Side-chain swaps in a nanobody against a SnoaL-like protein

The starting design was a nanobody that sat against its target, a SnoaL-like domain-containing protein from Paenibacillaceae, mainly through its CDR1 and CDR3 loops. All structures and outcomes described here came from prediction, and none was measured. Residues are numbered sequentially along each chain, not by an antibody scheme.

Target: MMSREMKDMIDSYVQAYNTFDIEGMMSFLHDDITFRNIAGGEITTQTQGIQQFRELAQQSAAMFAVRCQTITGYNMSDNCIEVGITYTGTFAVDLPNGYKSGERLELTGTSKFKIADDKIILIEDYS

Starting design: QVQLVESGGGLAKPGGSLRLSCVATGTSIRFYDLGWYRQAPGKDRELVAEITSLRKIKYADSVKGRFTISRDDAKNAVYLQMSDLKSEDTAVYYCNIRLRLLGTKGRIEVDYWGQGTRVTVSS

The two are predicted to dock like this:
């Protein structure tokens, strides 16, 4: 029962991400949310609290015309959900390091979510 | 709309000091890694100093103990304090920020560069 509710919450969060619904994303988050991006075993970005996370989400969304996280699988336990993700996106702007407006990317990785008080309190993105 | 404006370059004598500043507009630097790079005539651009959003610092071996990088996220600025300057430090110095994108998976690094500020060290 709790596993289904947790899966539905993660699915809804990802849908909000994919539709650029920043406040929709925030609605699933605990005020004390911790976010970490981990690449090659190292934390490369971290936010603490919903205001910092909102700021990062807004800045990132501005770079894309289209973005889509597709969940490829779930590994669920008590209050923790790990998902496989295939990412596709199209940039909205020219970027200095060679990406162009309209250029498409495809990437894969995983995300870990922890739930507390019926809210997402931890997001870790692994690649 | 992201712009980086460097300042503080100029002429210095060997053993002297300069402080470089870089102010970003159009983005908050809080979540980004910040760096200073330099390019001398006829050479490739090289890292001088980097300070991550987690406050981890890296220096090129050639500047350790002489240069100090710092960041002021509230002022949207990154600094390079250069001391004990040598003729080998003569170069154009570039400010860099590396943008991270939420949720993309993979190592997408988007670098923004300033226009550069010239440092000349000569007697």
């Amino acid at each position: 029962m709790m596993s289904r509710e947790m899966k539905d919450m993660i699915d809804s969060y990802v849908q909000a991400y994919n539709t650029f619904d920043i406040e929709g994303m925030m609605s699933f988050l605990h005020d004390d949310i911790t976010f970490r991006n981990i690449a090659g075993g190292e934390i490369t970005t971290q936010t603490q609290g919903i205001q910092q996370f909102r700021e990062l989400a807004q800045q990132s969304a501005a770079m894309f015309a289209v973005r889509c996280q597709t969940i490829t699988g779930y590994n669920m336990s008590d209050n923790c959900i790990e998902v496989g993700i295939t990412y596709t996106g199209t940039f909205a702007v020219d970027l200095p390091n060679g990406y162009k407006s309209g250029e498409r990317l495809e990437l894969t990785g995983t995300s870990k979510f922890k739930i507390a008080d019926d809210k997402i309190i931890l997001i870790e993105d692994y690649s | 709309q992201v712009q980086l404006v460097e300042s503080g370059g100029g002429l210095a004598k060997p053993g002297g000091s300069l402080r470089l500043s870089c102010v970003a507009t159009g983005t908050s630097i809080r979540f980004y890694d910040l760096g200073w790079y330099r390019q001398a005539p006829g050479k490739d651009r090289e890292l001088v100093a980097e300070i991550t959003s987690l406050r981890k610092i890296k220096y090129a071996d050639s500047v350790k103990g002489r240069f100090t990088i710092s960041r002021d996220d509230a002022k949207n600025a990154v600094y390079l304090q250069m001391s004990d300057l040598k003729s080998e430090d003569t170069a154009v110095y570039y400010c860099n920020i590396r943008l991270r994108l939420l949720g993309t998976k993979g190592r997408i690094e988007v670098d923004y560069w300033g226009q550069g500020t010239r440092v000349t060290v000569s007697s």

CDR1 lay along a target helix, hydrogen bonding to its Glu55 and Gln59, while Leu54 in CDR2 touched target Ile43. In CDR3, Leu102 rested among target Phe35, Phe53, Leu56 and Ala57, and Lys105 formed a salt bridge with target Asp125. Further along, Ile108, Glu109 and Val110 met the target loop spanning Leu95 to Tyr99. Each variant was made from, and compared with, the best design so far, called the working design.

1. Arg100Asp + Thr104Ala, both in CDR3, was predicted to make a far looser binder than the starting design. Arg100 had only grazed the target, whereas Thr104 had rested against target Phe64 and Tyr87. The variant could not be placed reliably, so there were no new contacts to explain the loss or divide it between the swaps.

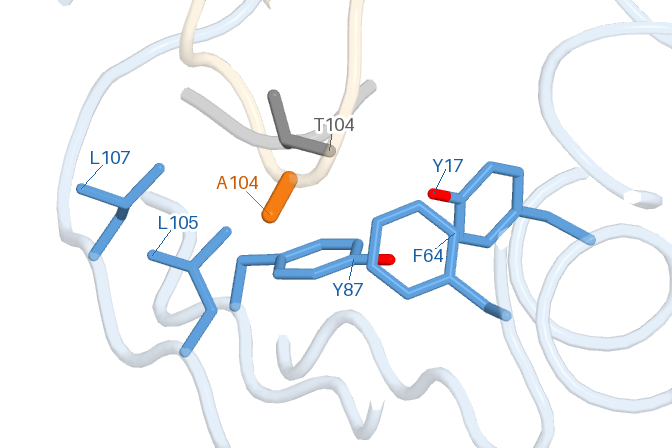
Thr104Ala near target Phe64 and Tyr87, with the old side chain in gray, the new one in orange and target residues in blue. These views use one predicted model apiece and draw its polar contacts as dashes; the text goes by what most predictions agree on, which may be fewer bonds.

2. Arg100Tyr + Arg107Gly, also in CDR3, improved the predicted affinity. Tyr100 lay against target Phe35 and Asn37 and hydrogen bonded to target Asp125, while Gly107 gave up the arginine's contact with target Ala39. The ring may have suited these strands better than a flexible cation, though the glycine could equally have helped the loop to turn. This variant became the working design.

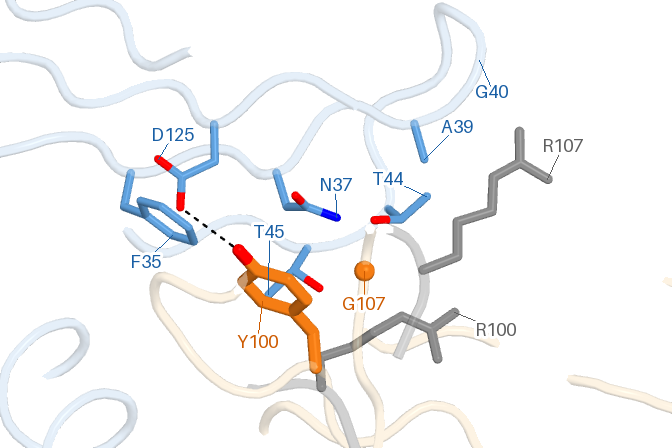
Arg100Tyr + Arg107Gly with target Phe35, Asn37, Ala39 and Asp125.

3. With Ser53Thr + Val110Arg, the modelled binder appeared to bind less tightly. Position 53 in CDR2 made little contact before or after. In CDR3, Val110 had touched target Leu95, but arginine lay against target Asn97 and Tyr99, hydrogen bonding to the latter. Binder Glu109 lost its backbone bond to target Asn97, so the new contacts may not have repaid those they displaced.

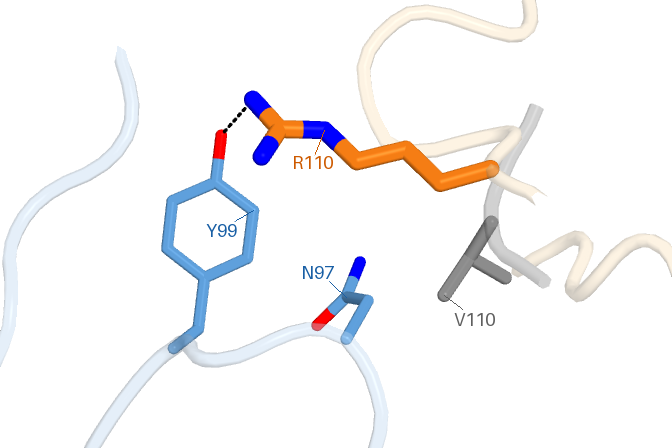
Val110Arg beside target Asn97 and Tyr99, with the old binder laid onto the new pose.

4. Gly103Thr + Lys105Ser, in the middle of CDR3, was computed to be a severe impairment. Thr103 pressed against target Tyr87, which glycine had only brushed. Ser105 still touched target Ile85 and Gly109, but lacked the lysine's salt bridge to target Asp125 and hydrogen bonds to target Gln69 and Ser111. Although binder Thr104 picked up those last two partners, the loss of a long, charged side chain plausibly contributed.

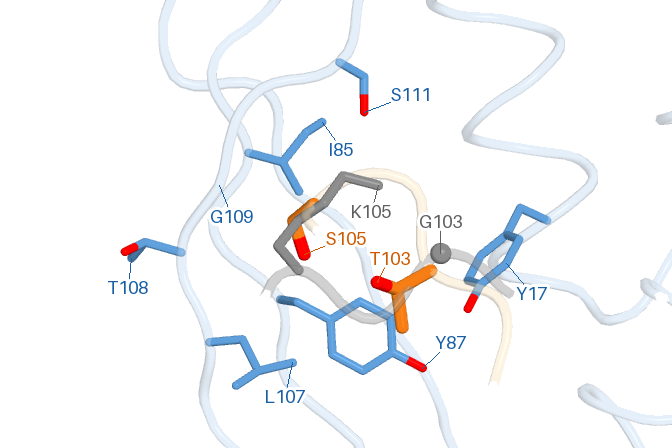
Gly103Thr + Lys105Ser among target Ile85, Tyr87, Gly109 and Ser111.

5. Ser28Ile + Tyr100Glu was predicted to leave the binder neither tighter nor looser. In CDR1, Ile28 kept a backbone bond to target Gln59 but lost the serine's hydrogen bond to target Glu55. Glu100 exchanged the tyrosine's contacts for hydrogen bonds to target Asn37, Thr44 and Thr45. Gains and losses may have cancelled, and the working design stayed unchanged.

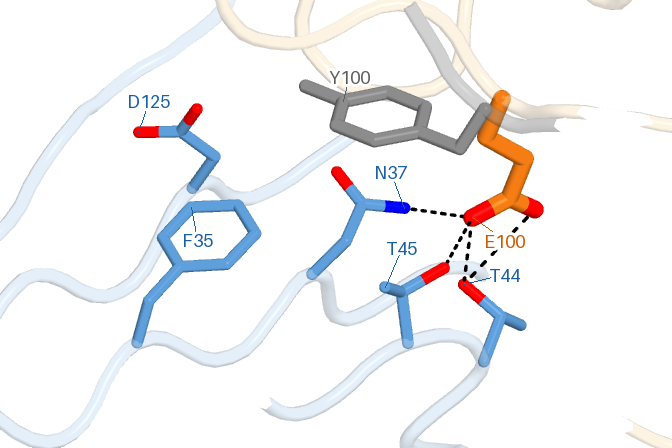
Tyr100Glu with target Asn37, Thr44, Thr45 and Asp125.

6. Leu102Ile + Ile108Leu, two exchanges of isomers in CDR3, worsened the expected affinity. Ile102 kept the same hydrophobic neighbours and the backbone bonds to target Tyr17 and Ser60. Leu108 stayed against target Phe91, Tyr99 and Leu105, trading target Leu107 for Phe64. The altered branching may have fitted less well, but such similar contacts gave no clear explanation.

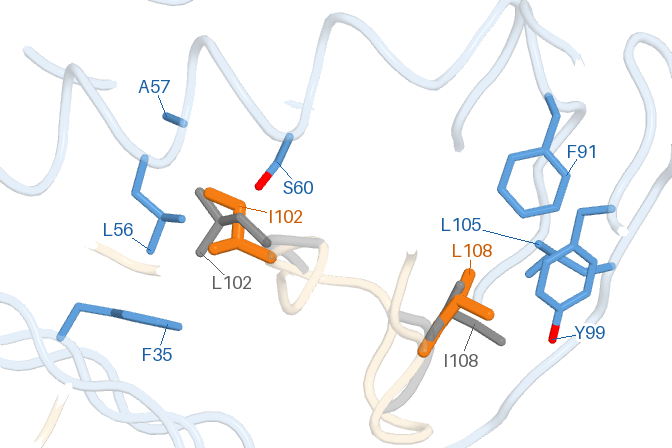
Leu102Ile + Ile108Leu with target Phe35, Leu56, Phe91 and Tyr99.

7. With Leu54Gln + Tyr100Pro, the binder appeared in the model to hold the target less tightly. Gln54 in CDR2 kept contact with target Ile43 but not Gln46. Pro100 merely skimmed the surface, without the tyrosine's packing or its bond to target Asp125. Proline also restricts the backbone and may have disturbed CDR3, where Ile108 parted from target Leu107.

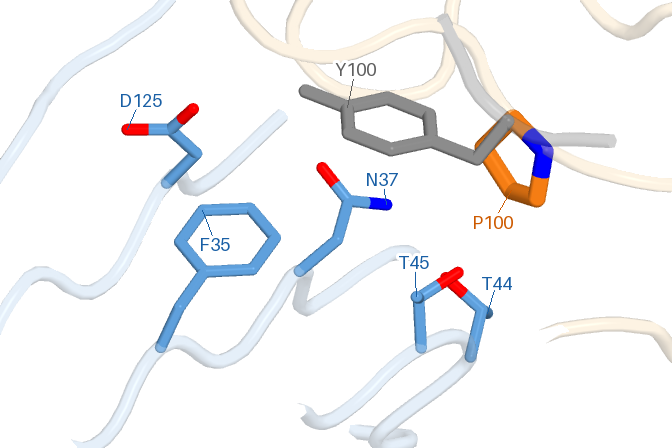
Tyr100Pro near target Phe35, Asn37, Thr44 and Asp125.

8. Ile108Val + Glu109Lys, late in CDR3, was a predicted improvement. The smaller Val108 retained target Phe91, Tyr99 and Leu105 but no longer reached target Leu107. Lys109 made the same backbone bond to target Asn97 as glutamate had, despite the reversed charge. Meanwhile binder Tyr100 left target Phe35, Asn37 and Asp125 for Thr44. These contacts did not account for the gain. Both swaps joined the working design.

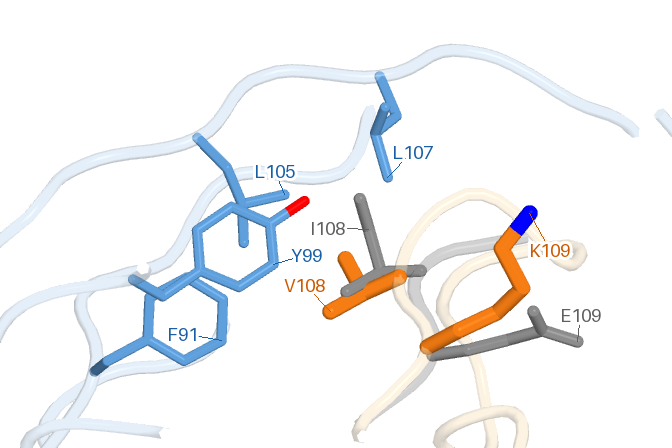
Ile108Val + Glu109Lys with target Phe91, Tyr99, Leu105 and Leu107.

9. Tyr100Leu + Lys105Asp was expected to make a much looser binder. Leu100 touched target Thr44 as tyrosine had. Asp105, however, lost the lysine's whole network and only brushed target Gly40, while binder Leu102 lost its backbone bond to target Tyr17. A short, acidic side chain was probably ill suited to a site containing target Asp125.

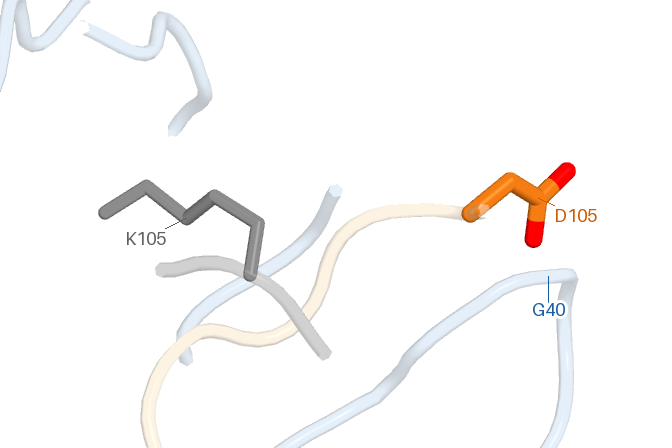
Lys105Asp near target Gly40, with the old binder superimposed on the new pose.

10. Tyr100Arg + Lys105Tyr sharply worsened the computed affinity. Position 100 moved from target Thr44 to Thr45 and Leu56. Tyr105 kept many of the lysine's neighbours and a hydrogen bond to target Ser111, but could not form the salt bridge. The pose shifted, and binder Thr27 and Ser28 lost their hydrogen bonds to the target helix, perhaps a cost of accommodating the ring.

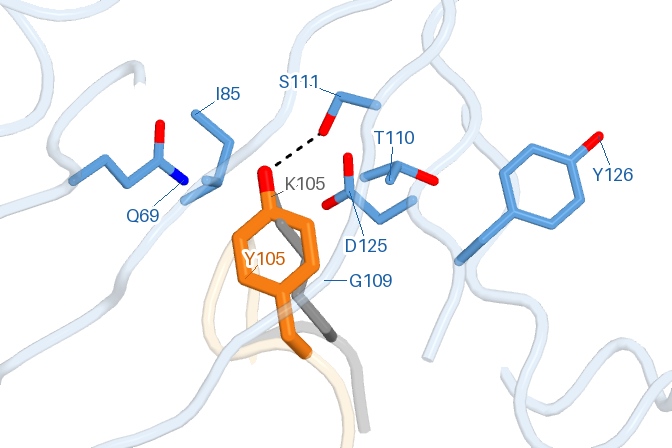
Lys105Tyr among target Gln69, Ile85, Ser111 and Asp125.

11. With Ser53Met + Thr104Glu, the binder was predicted to bind far less tightly. Met53 reached target Thr45 and Gln46, where serine had made little contact. Glu104 stayed against target Phe64 and Tyr87 and added a hydrogen bond to the tyrosine, but binder Lys105 lost its bond to target Gln69. Placing a carboxylate among aromatic rings may have cost more in lost hydration than the new bond returned.

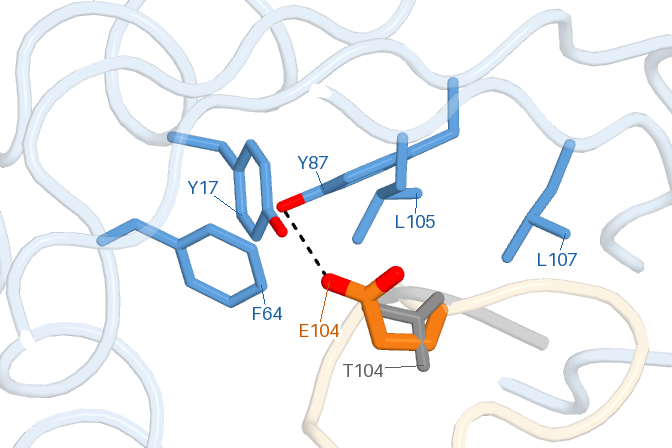
Thr104Glu with target Tyr17, Phe64 and Tyr87.

12. Gly103Lys + Asp111Glu, both in CDR3, was a large predicted impairment. Binder position 111 remained at the fringe of the interface. Lys103 gained a salt bridge to target Asp125 and a hydrogen bond to target Ser111, but neighbouring binder Leu102 lost its hold on target Tyr17 and Phe53. As in variant 4, a side chain in place of glycine may have crowded the loop.

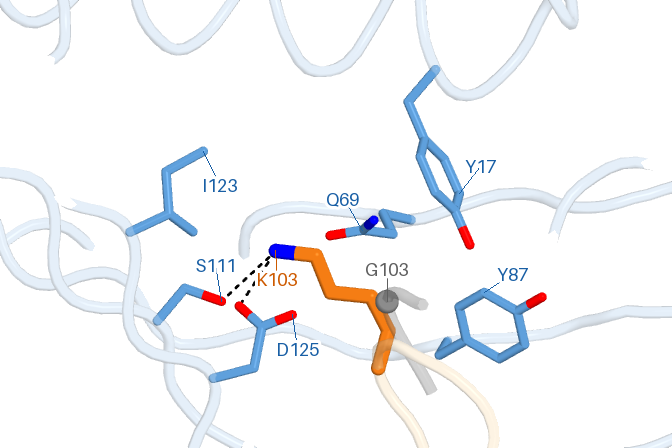
Gly103Lys among target Tyr17, Tyr87, Ser111 and Asp125.

13. Phe31Lys + Asp33Arg, in CDR1, made a far looser binder in the prediction. Phe31 had spread across target Thr47, Gln52, Glu55 and Leu56. Lysine kept only the last two, adding a salt bridge to target Glu55 and a hydrogen bond to target Gln59, while binder Ser28 lost its bonds to both. Position 33 scarcely engaged the target in either form. The charged chain was probably a poor substitute for a broad ring.

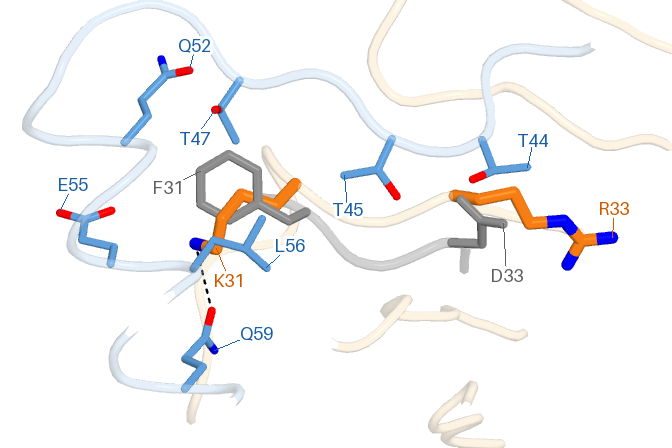
Phe31Lys + Asp33Arg with target Thr47, Gln52, Glu55, Leu56 and Gln59.

14. Tyr32Phe + Gly106His lowered the modelled affinity. Either ring at CDR1 position 32 only grazed target Gln59. In CDR3, His106 replaced the glycine's backbone bond to target Asn37 with packing against target Leu107 and a bond to the backbone of target Thr108. Binder Val108 lost contact with target Phe91, suggesting that the loop had rearranged at some cost.

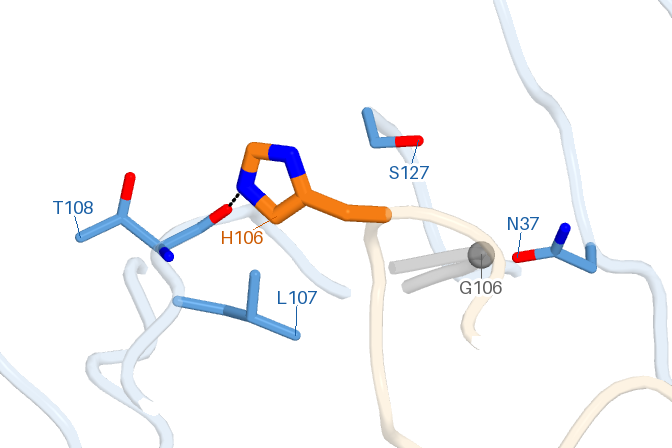
Gly106His near target Asn37, Leu107 and Thr108.

15. With Thr104Tyr + Tyr112His, both in CDR3, the binder was expected to bind much less tightly. Tyr104 added target Phe91 and Leu107 to the threonine's contacts, and His112 touched target Leu95 as well as Pro96. However, binder Lys105 lost its packing against target Asp125 and its backbone bond to target Ser127, and binder Gly106 lost its bond to target Asn37. The larger residue at 104 may have displaced these neighbours.

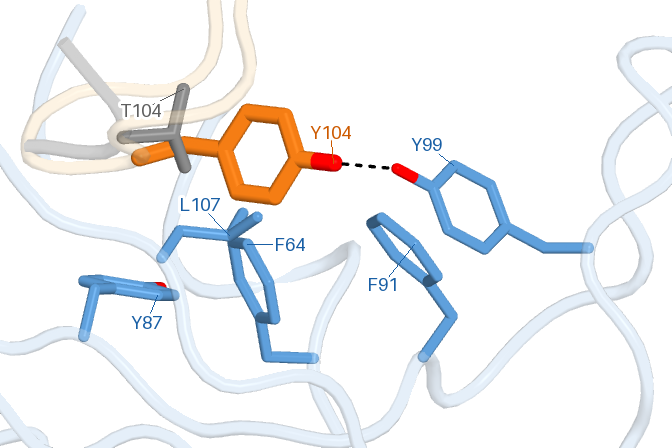
Thr104Tyr among target Phe64, Tyr87, Phe91 and Leu107.

The best design overall was variant 8, carrying Arg100Tyr + Arg107Gly + Ile108Val + Glu109Lys. Its interface was modelled with confidence, and its predicted binding was far better than that of the starting design.

Final design: QVQLVESGGGLAKPGGSLRLSCVATGTSIRFYDLGWYRQAPGKDRELVAEITSLRKIKYADSVKGRFTISRDDAKNAVYLQMSDLKSEDTAVYYCNIRLYLLGTKGGVKVDYWGQGTRVTVSS

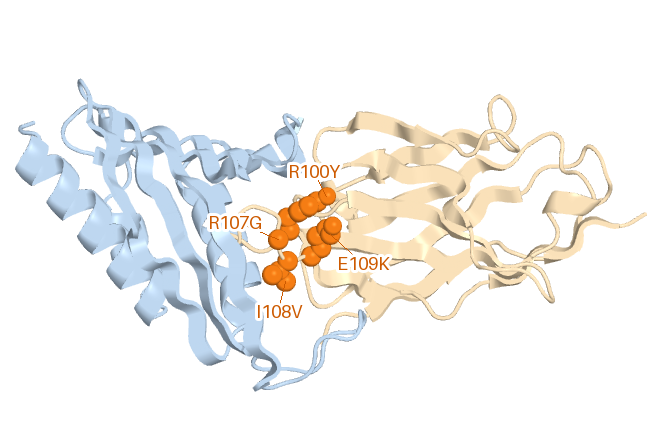
The final complex, with the target in pale blue, the binder in pale orange and side chains that differ from the start as orange spheres.

For this target, the predictions favored a CDR3 that combined hydrophobic packing with a well-placed positive charge. Binder Lys105 supplied the charge, reaching target Asp125, Gln69 and Ser111. Binder Leu101 and Leu102 covered a largely helical, nonpolar patch, followed by glycine at 103, a small, uncharged threonine at 104 and glycine at 106. Compact hydrophobic residues suited binder position 108, against target Phe91, Tyr99 and Leu105, and position 110, against target Leu95. In CDR1, the predictions favored an aromatic Phe31, with polar Thr27, Ser28 and Arg30 facing target Glu55 and Gln59.

There appeared to be room for change at binder positions 100 and 107 to 109. The predictions strongly disfavored every variant that replaced Phe31, Gly103, Thr104 or Lys105, although swaps always came in pairs and no single effect was isolated. They also argued against adding bulk or charge that won a new contact while dislodging those of its neighbours.